# A nanobody against a Bacillota DNA-binding protein

The target was a DNA-binding protein from Bacillota, possibly a single domain of it. Its site had two parts: a helical face mixing nonpolar and charged side chains, and a long, largely acidic loop toward the C-terminus.

Target sequence: MQNKLFLKTADICELLEVKQTLAYEIIGNLNKELEEQGYLTLRGKVPTKYFVKRFYGVEDTCEIPQEEGKEWFHA

Starting nanobody: EVQLVESGGGVVQPGGSLRLSCAASGFLILIYGMSWVRQAPGKGPEWVSSINKLRGRTYYADSVKGRFTISRDNSKNTLYLQMNSLRPEDTALYYCAREGPLDPLIFDKSSQGTLVTVSS

Residues are numbered sequentially along each chain, not by an antibody scheme. All structures and outcomes were computed predictions, and none was measured.

At the start, the binder's first loop (CDR1) lay against the target helix running from L22 to E33. Its second loop (CDR2) met target F55 and D60, and its third (CDR3) stretched from target R54 to W72.

## Round 1: L30I + F107Y

Binder L30 rested on target L22, while binder F107 lay against target K70 and W72 and shared a backbone hydrogen bond with E71. The double replacement was predicted to bind more tightly and became the template, the design on which further replacements were made.

I30 still met target L22, and Y107 kept both packing partners without the backbone bond. Binder Y95 and A97 now reached target W72, and binder K109 reached target A75. Better seating of the target's tail may explain the gain, but this round did not separate the replacements.

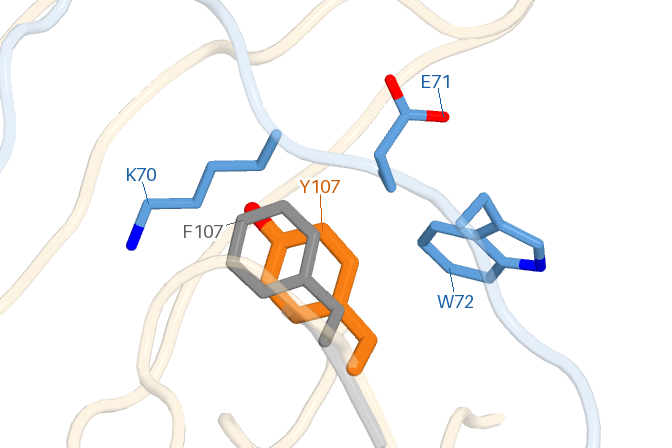
F107Y beside target K70, E71 and W72, with the old side chain gray, the new one orange and target residues blue. In every panel, a dashed line is a polar contact in that particular model; some don't hold up in repeat predictions, and the text doesn't count them.

## Round 2: L28R + K53S

Binder L28 touched target E25 and I26, with a backbone hydrogen bond to N29. Binder K53 lay on target F55, near the like-charged R54. The pair was expected to reduce affinity sharply and was discarded.

The variant could not be placed reliably on the target. A charge beside target I26 or lost cover over F55 could have been responsible.

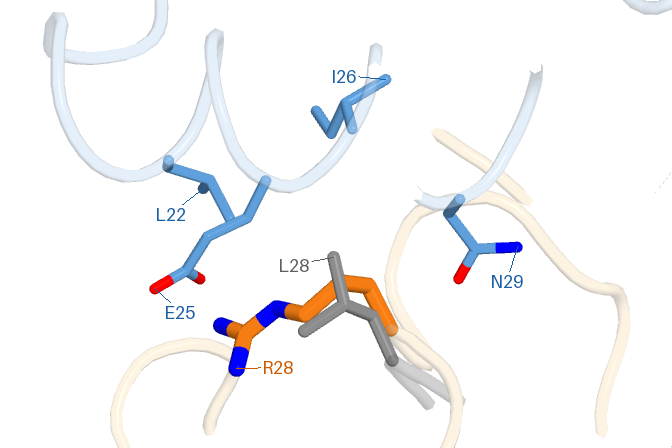
L28R with target L22, E25, I26 and N29.

## Round 3: I106H

Binder I106 leaned on target F73. Histidine outperformed it in silico and entered the template.

H106 lay against target E71 and hydrogen-bonded to it, while binder N52 gained contact with target C62. A ring able both to pack and to donate a hydrogen bond plausibly suited this acidic neighbor.

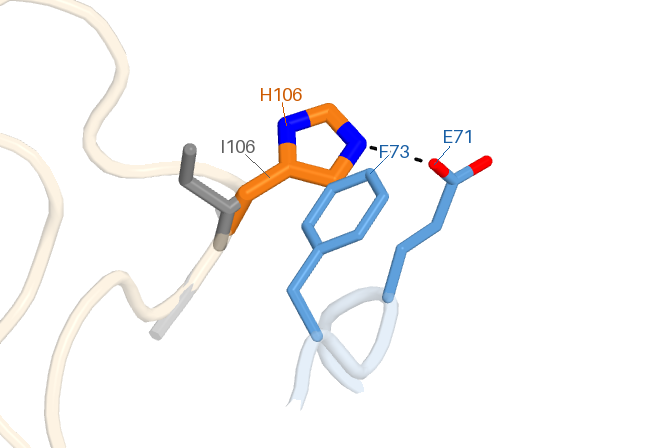
I106H with target E71 and F73.

## Round 4: I30L

Binder I30 contacted target L22. Restoring the starting leucine was predicted to be harmless but no improvement, so isoleucine stayed.

Leucine met the same partner, although binder L54 lost contact with target L16. Either isomer apparently served here, which pointed to F107Y as the likelier source of the gain in round 1.

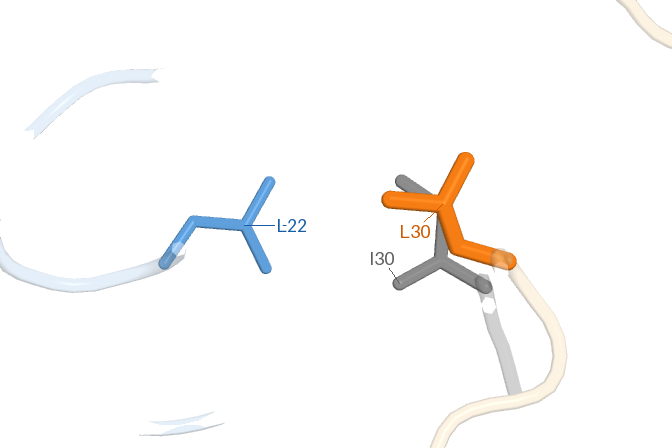
I30L next to target L22.

## Round 5: I30F

The same binder isoleucine, resting on target L22, was exchanged for phenylalanine. This gave a poorer predicted binder, and the template was unchanged.

F30 reached target V18 and I26 as well as L22, so lost packing did not explain the result. The rigid ring may have fitted less comfortably than either smaller aliphatic side chain.

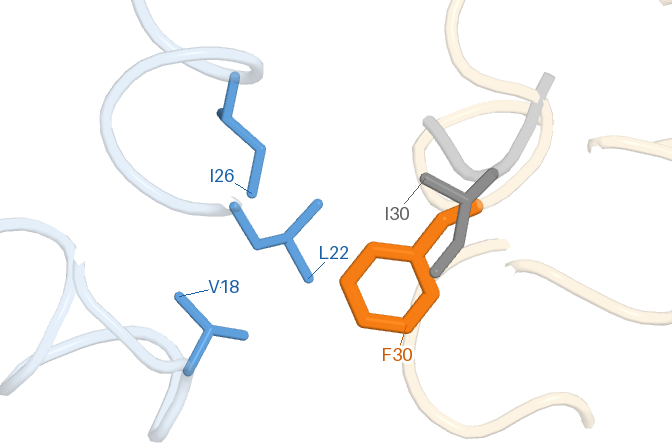
I30F among target V18, L22 and I26.

## Round 6: H106L

Binder H106 held target E71 through packing and a hydrogen bond. With leucine, the nanobody was predicted to bind far more weakly, and histidine was retained.

L106 found no lasting partner, and binder N52 and Y59 both lost target C62. Leucine's shape may have seated poorly against the target loop, loosening it elsewhere too.

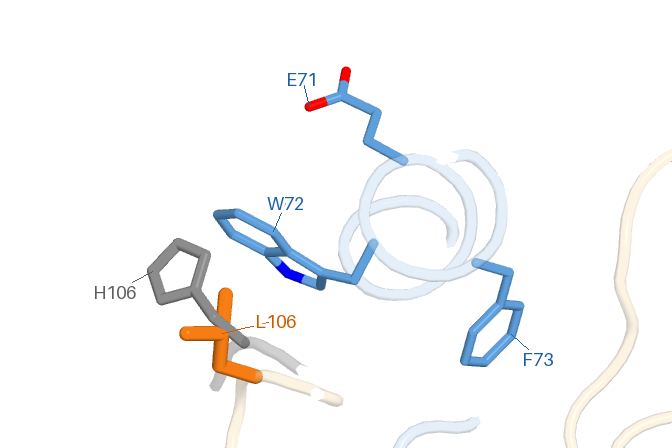
H106L near target E71, W72 and F73.

## Round 7: L28N + D108Y

Binder L28 sat against target E25 and I26 and bonded through its backbone to N29, whereas binder D108 only grazed target A75. The variant underperformed by a wide margin in silico and was dropped.

No dependable binding arrangement emerged. Both polar replacements of L28 had now accompanied large losses, consistent with a need for nonpolar packing there, but neither was tested alone.

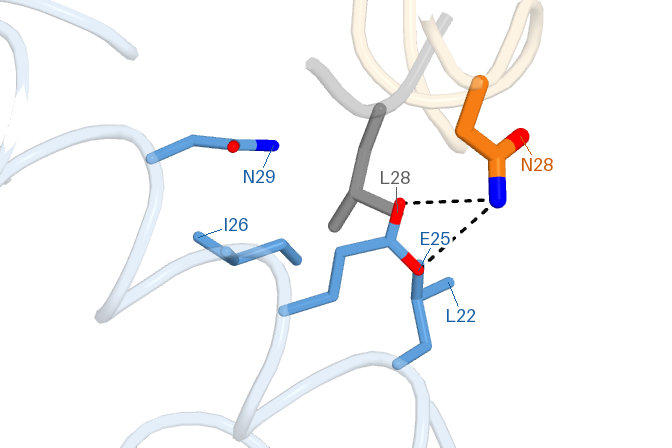
L28N with target L22, E25, I26 and N29.

## Round 8: I31L + K53S

Binder I31 nestled among target I26, N29 and F55, its backbone hydrogen-bonded to R54. Binder K53 also touched target F55. Together the replacements were predicted to be very harmful, and neither was kept.

The nanobody's position became uncertain. Disturbing neighboring contacts with target F55 at once may have undermined that patch, though each replacement's share was unknown.

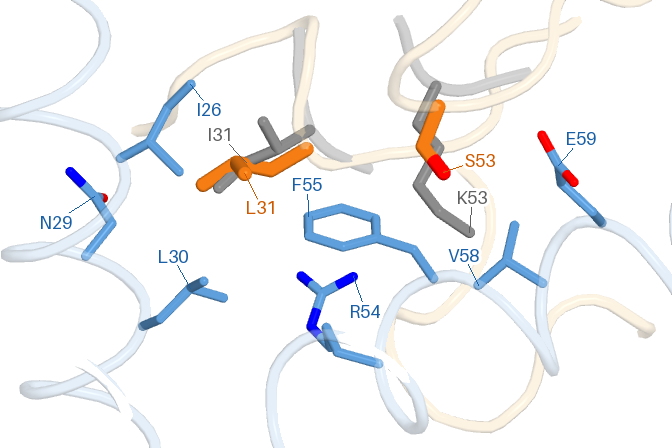
I31L + K53S with target residues including I26, N29, R54 and F55.

## Round 9: G26K + Y107F

The backbone of binder G26 hydrogen-bonded to target K32, and binder Y107 lay against target K70 and W72. The combination was expected to reduce affinity, leaving the template as it was.

K26 merely brushed target K32, F107 kept only target W72, and binder Y59 lost target C62. Repulsion between the lysines, loss of glycine's flexibility or removal of the tyrosine hydroxyl could each have contributed.

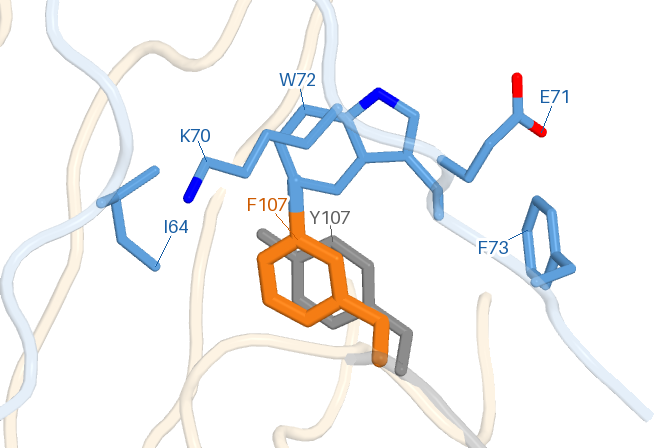
Y107F with target I64, K70, E71, W72 and F73.

## Round 10: L102D

Binder L102 packed against target Y50, K53 and R54. Aspartate made a much poorer predicted binder and was not adopted.

D102 formed a salt bridge with target K53 and a hydrogen bond with Q37, but the nanobody shifted. Binder K53 left target F55 and bonded to the backbone of R54, while binder N52 lost target C62. Lysine and arginine have long hydrocarbon stems, so this basic patch probably served as a nonpolar surface, whose loss a salt bridge could not repay.

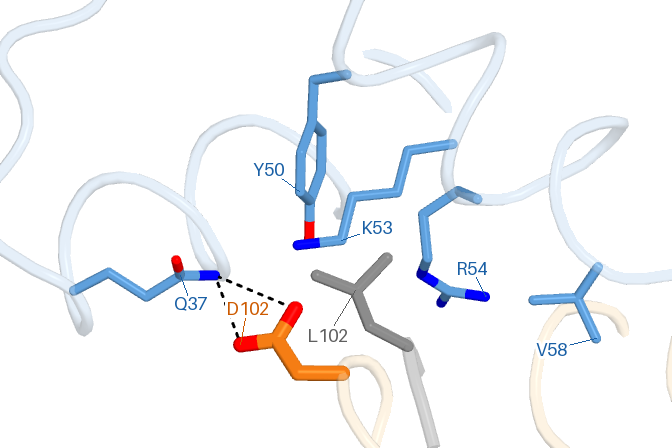
L102D with target Q37, Y50, K53, R54 and V58.

## Round 11: D108M

Binder D108 made only glancing contact with target A75. Methionine was predicted to be strongly harmful, so aspartate remained.

M108 had no stable target contact, and the nanobody moved. Binder N52 and Y59 lost target C62, and binder K53 again traded target F55 for the backbone of R54. The aspartate's own contacts did not explain so large an effect; it may have supported the shape of CDR3. This also cautioned against blaming round 7 on L28N alone.

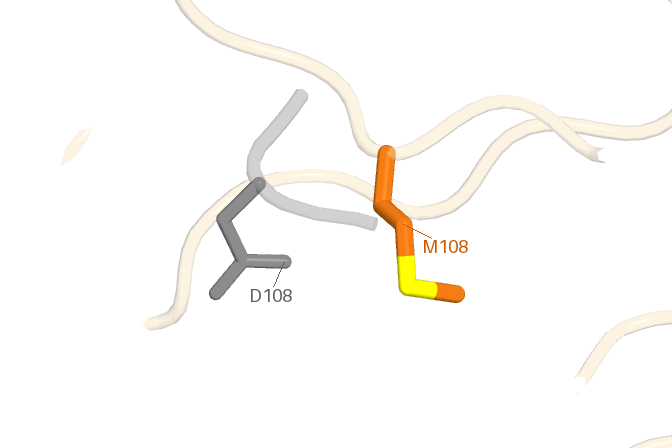
D108M, with no target residue close enough to be drawn.

## Round 12: L105R

Binder L105 shared a backbone-to-backbone hydrogen bond with target E71. Arginine was expected to enhance affinity and was carried into the template.

The backbone of R105 paired with target K70 instead. Binder K53 gained a salt bridge to target D60, while binder N52 lost target C62. The arginine formed no salt bridge itself, so the benefit may have come from the altered backbone pairing or a general attraction to the acidic loop.

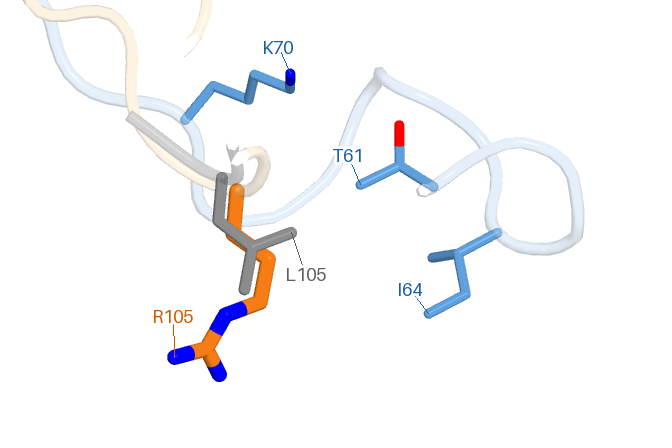
L105R with target T61, I64 and K70.

## Round 13: Y32S + Y107E

Binder Y32 hydrogen-bonded to target N29 and E33 and rested on the latter. In this template, binder Y107 lay along target K70 and paired with the backbone of E71. The variant was predicted to bind much more weakly and was set aside.

It had no well-defined placement. Serine was probably too short to replace tyrosine, and glutamate brought negative charge near target E71, so either could have been costly.

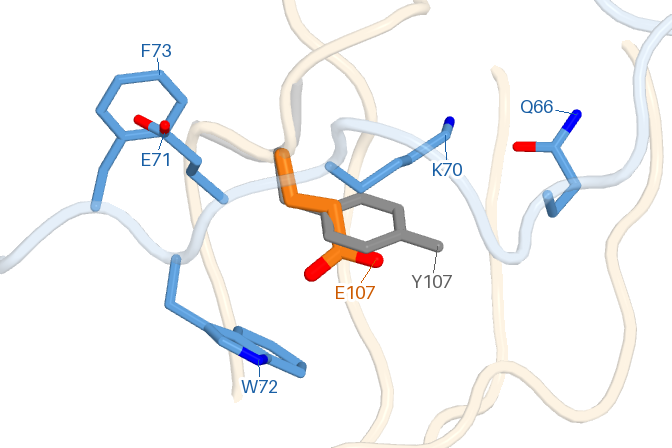
Y107E, laid onto the template's pose, with target Q66, K70, E71, W72 and F73.

## Round 14: Y32W

Binder Y32, the hydrogen-bonding partner of target N29 and E33, was next replaced alone. Tryptophan greatly underperformed in silico, and tyrosine stayed.

The complex was too uncertain for contacts to be read. Aromatic character alone seemed insufficient, presumably because tryptophan is bulkier and lacks the hydroxyl.

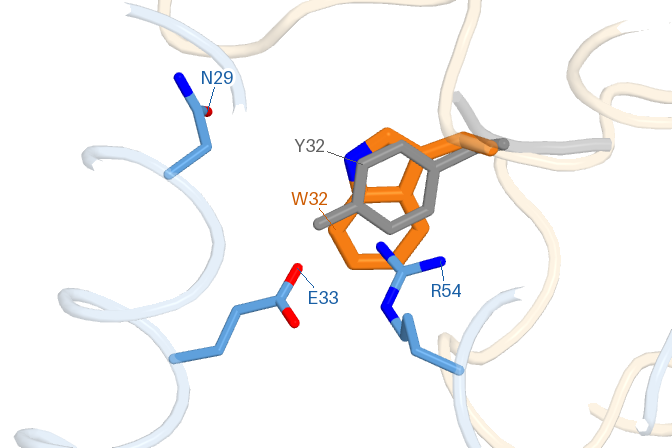
Y32W with target N29, E33 and R54.

## Round 15: H106V

Binder H106 now lay against target E71 and F73, without its earlier hydrogen bond. Valine was predicted to bind about equally well, and the template kept histidine.

V106 touched the same residues. Binder E99 gained a hydrogen bond to target T61, while binder K53 lost its bridge to target D60. A polar side chain was thus apparently dispensable in this template. Staying in contact with the target loop, as valine did and leucine had not, may have mattered more.

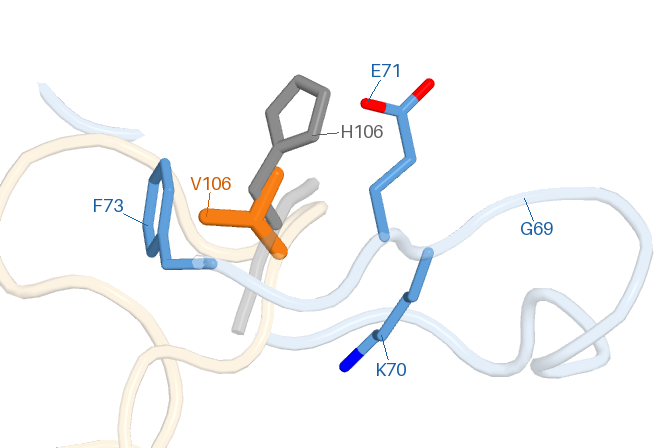
H106V with target G69, K70, E71 and F73.

## Round 16: I31L + H106V

Binder I31 contacted target I26, N29, R54 and F55, and binder H106 contacted target E71 and F73. The pair yielded a poorer predicted binder and was not carried forward.

L31 preserved the isoleucine's contacts, but binder I30 lost target L22. V106 touched only target F73, and binder Y59 gained target E63. Since H106V alone had been neutral, I31L was the likely cause: moving the side chain's branch point may have nudged CDR1 on the helix.

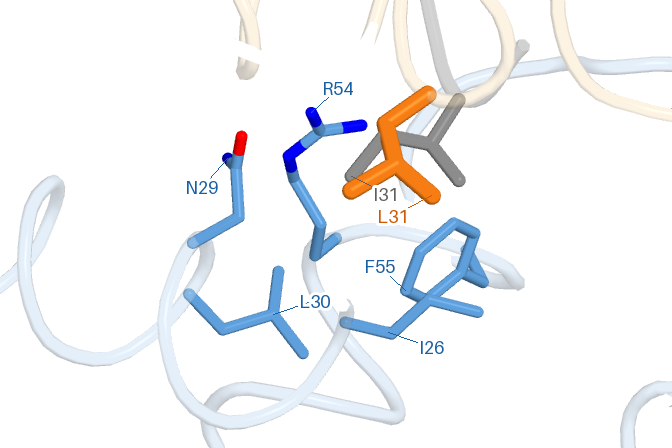
I31L with target I26, N29, L30, R54 and F55.

## Round 17: R105W

Binder R105 was paired with target K70, backbone to backbone. The tryptophan variant was predicted to bind more weakly, so arginine was retained.

W105 bonded to the backbone of target E71, as leucine had. Both uncharged residues therefore shared a pairing and trailed arginine, although the effects of charge and backbone geometry could not be separated.

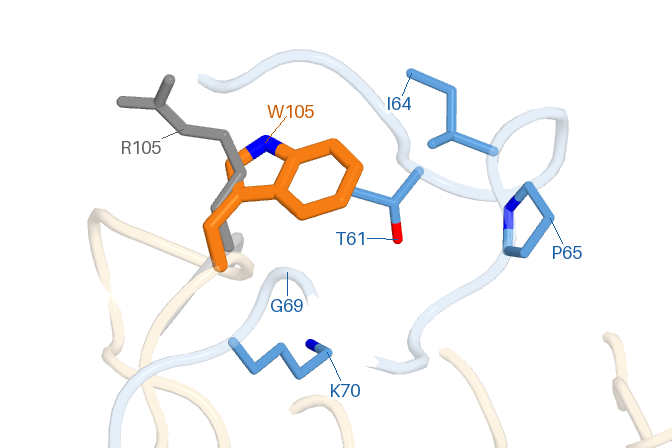
R105W with target T61, I64, P65, G69 and K70.

## Round 18: I31S

Binder I31 occupied the space between target I26, N29 and F55, with its backbone bonded to R54. Serine was expected to reduce affinity greatly, and the template stood.

No trustworthy complex was obtained. A small polar side chain probably left the nonpolar surface between the helices uncovered, a harsher change than leucine's difference in shape.

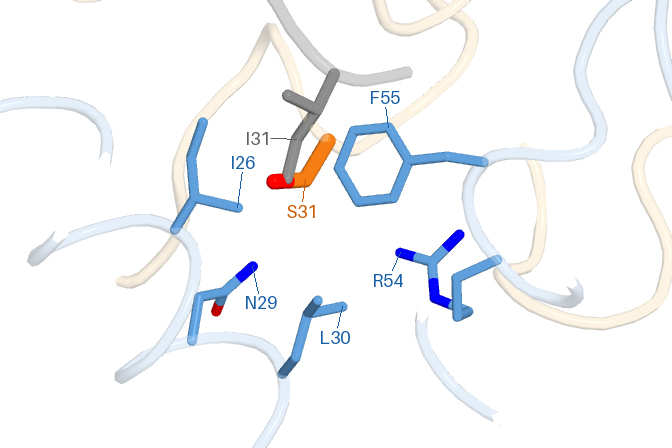
I31S with target I26, N29, L30, R54 and F55.

## The resulting design: L30I + L105R + I106H + F107Y

The template from round 12 was the best of the series. It was predicted to bind far more tightly than the start, with moderate confidence in the modelled interface.

Final nanobody: EVQLVESGGGVVQPGGSLRLSCAASGFLIIIYGMSWVRQAPGKGPEWVSSINKLRGRTYYADSVKGRFTISRDNSKNTLYLQMNSLRPEDTALYYCAREGPLDPRHYDKSSQGTLVTVSS

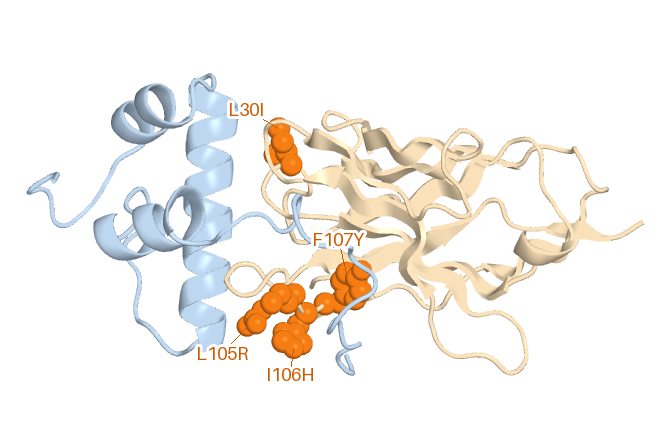
The whole final complex, with the target pale blue, the binder pale orange and side chains that differ from the start as orange spheres.

## What the target wanted from a binder

On the helical face, the predictions favored closely fitted aliphatic side chains: isoleucine at binder position 31 against target I26 and F55, isoleucine or leucine at 30 against target L22, and leucine at 102 against target Y50, K53 and R54. Binder Y32 supplied hydrogen bonds to target N29 and E33. Binder L28 and K53 also seemed worth keeping, although they were only changed alongside other residues.

Along the target loop, the predictions favored arginine at binder position 105, histidine or valine at 106 and probably tyrosine at 107, together engaging target K70, E71 and F73. Binder framework residues V37, Y95 and A97 received target W72, and aspartate was preferred at binder position 108 despite scant contact.

The changes to avoid, by these predictions, were larger rings at binder positions 30 and 32, leucine or serine at 31, aspartate at 102, tryptophan at 105, leucine at 106 and methionine at 108. Added contacts or a complementary charge did not by themselves make a better predicted binder.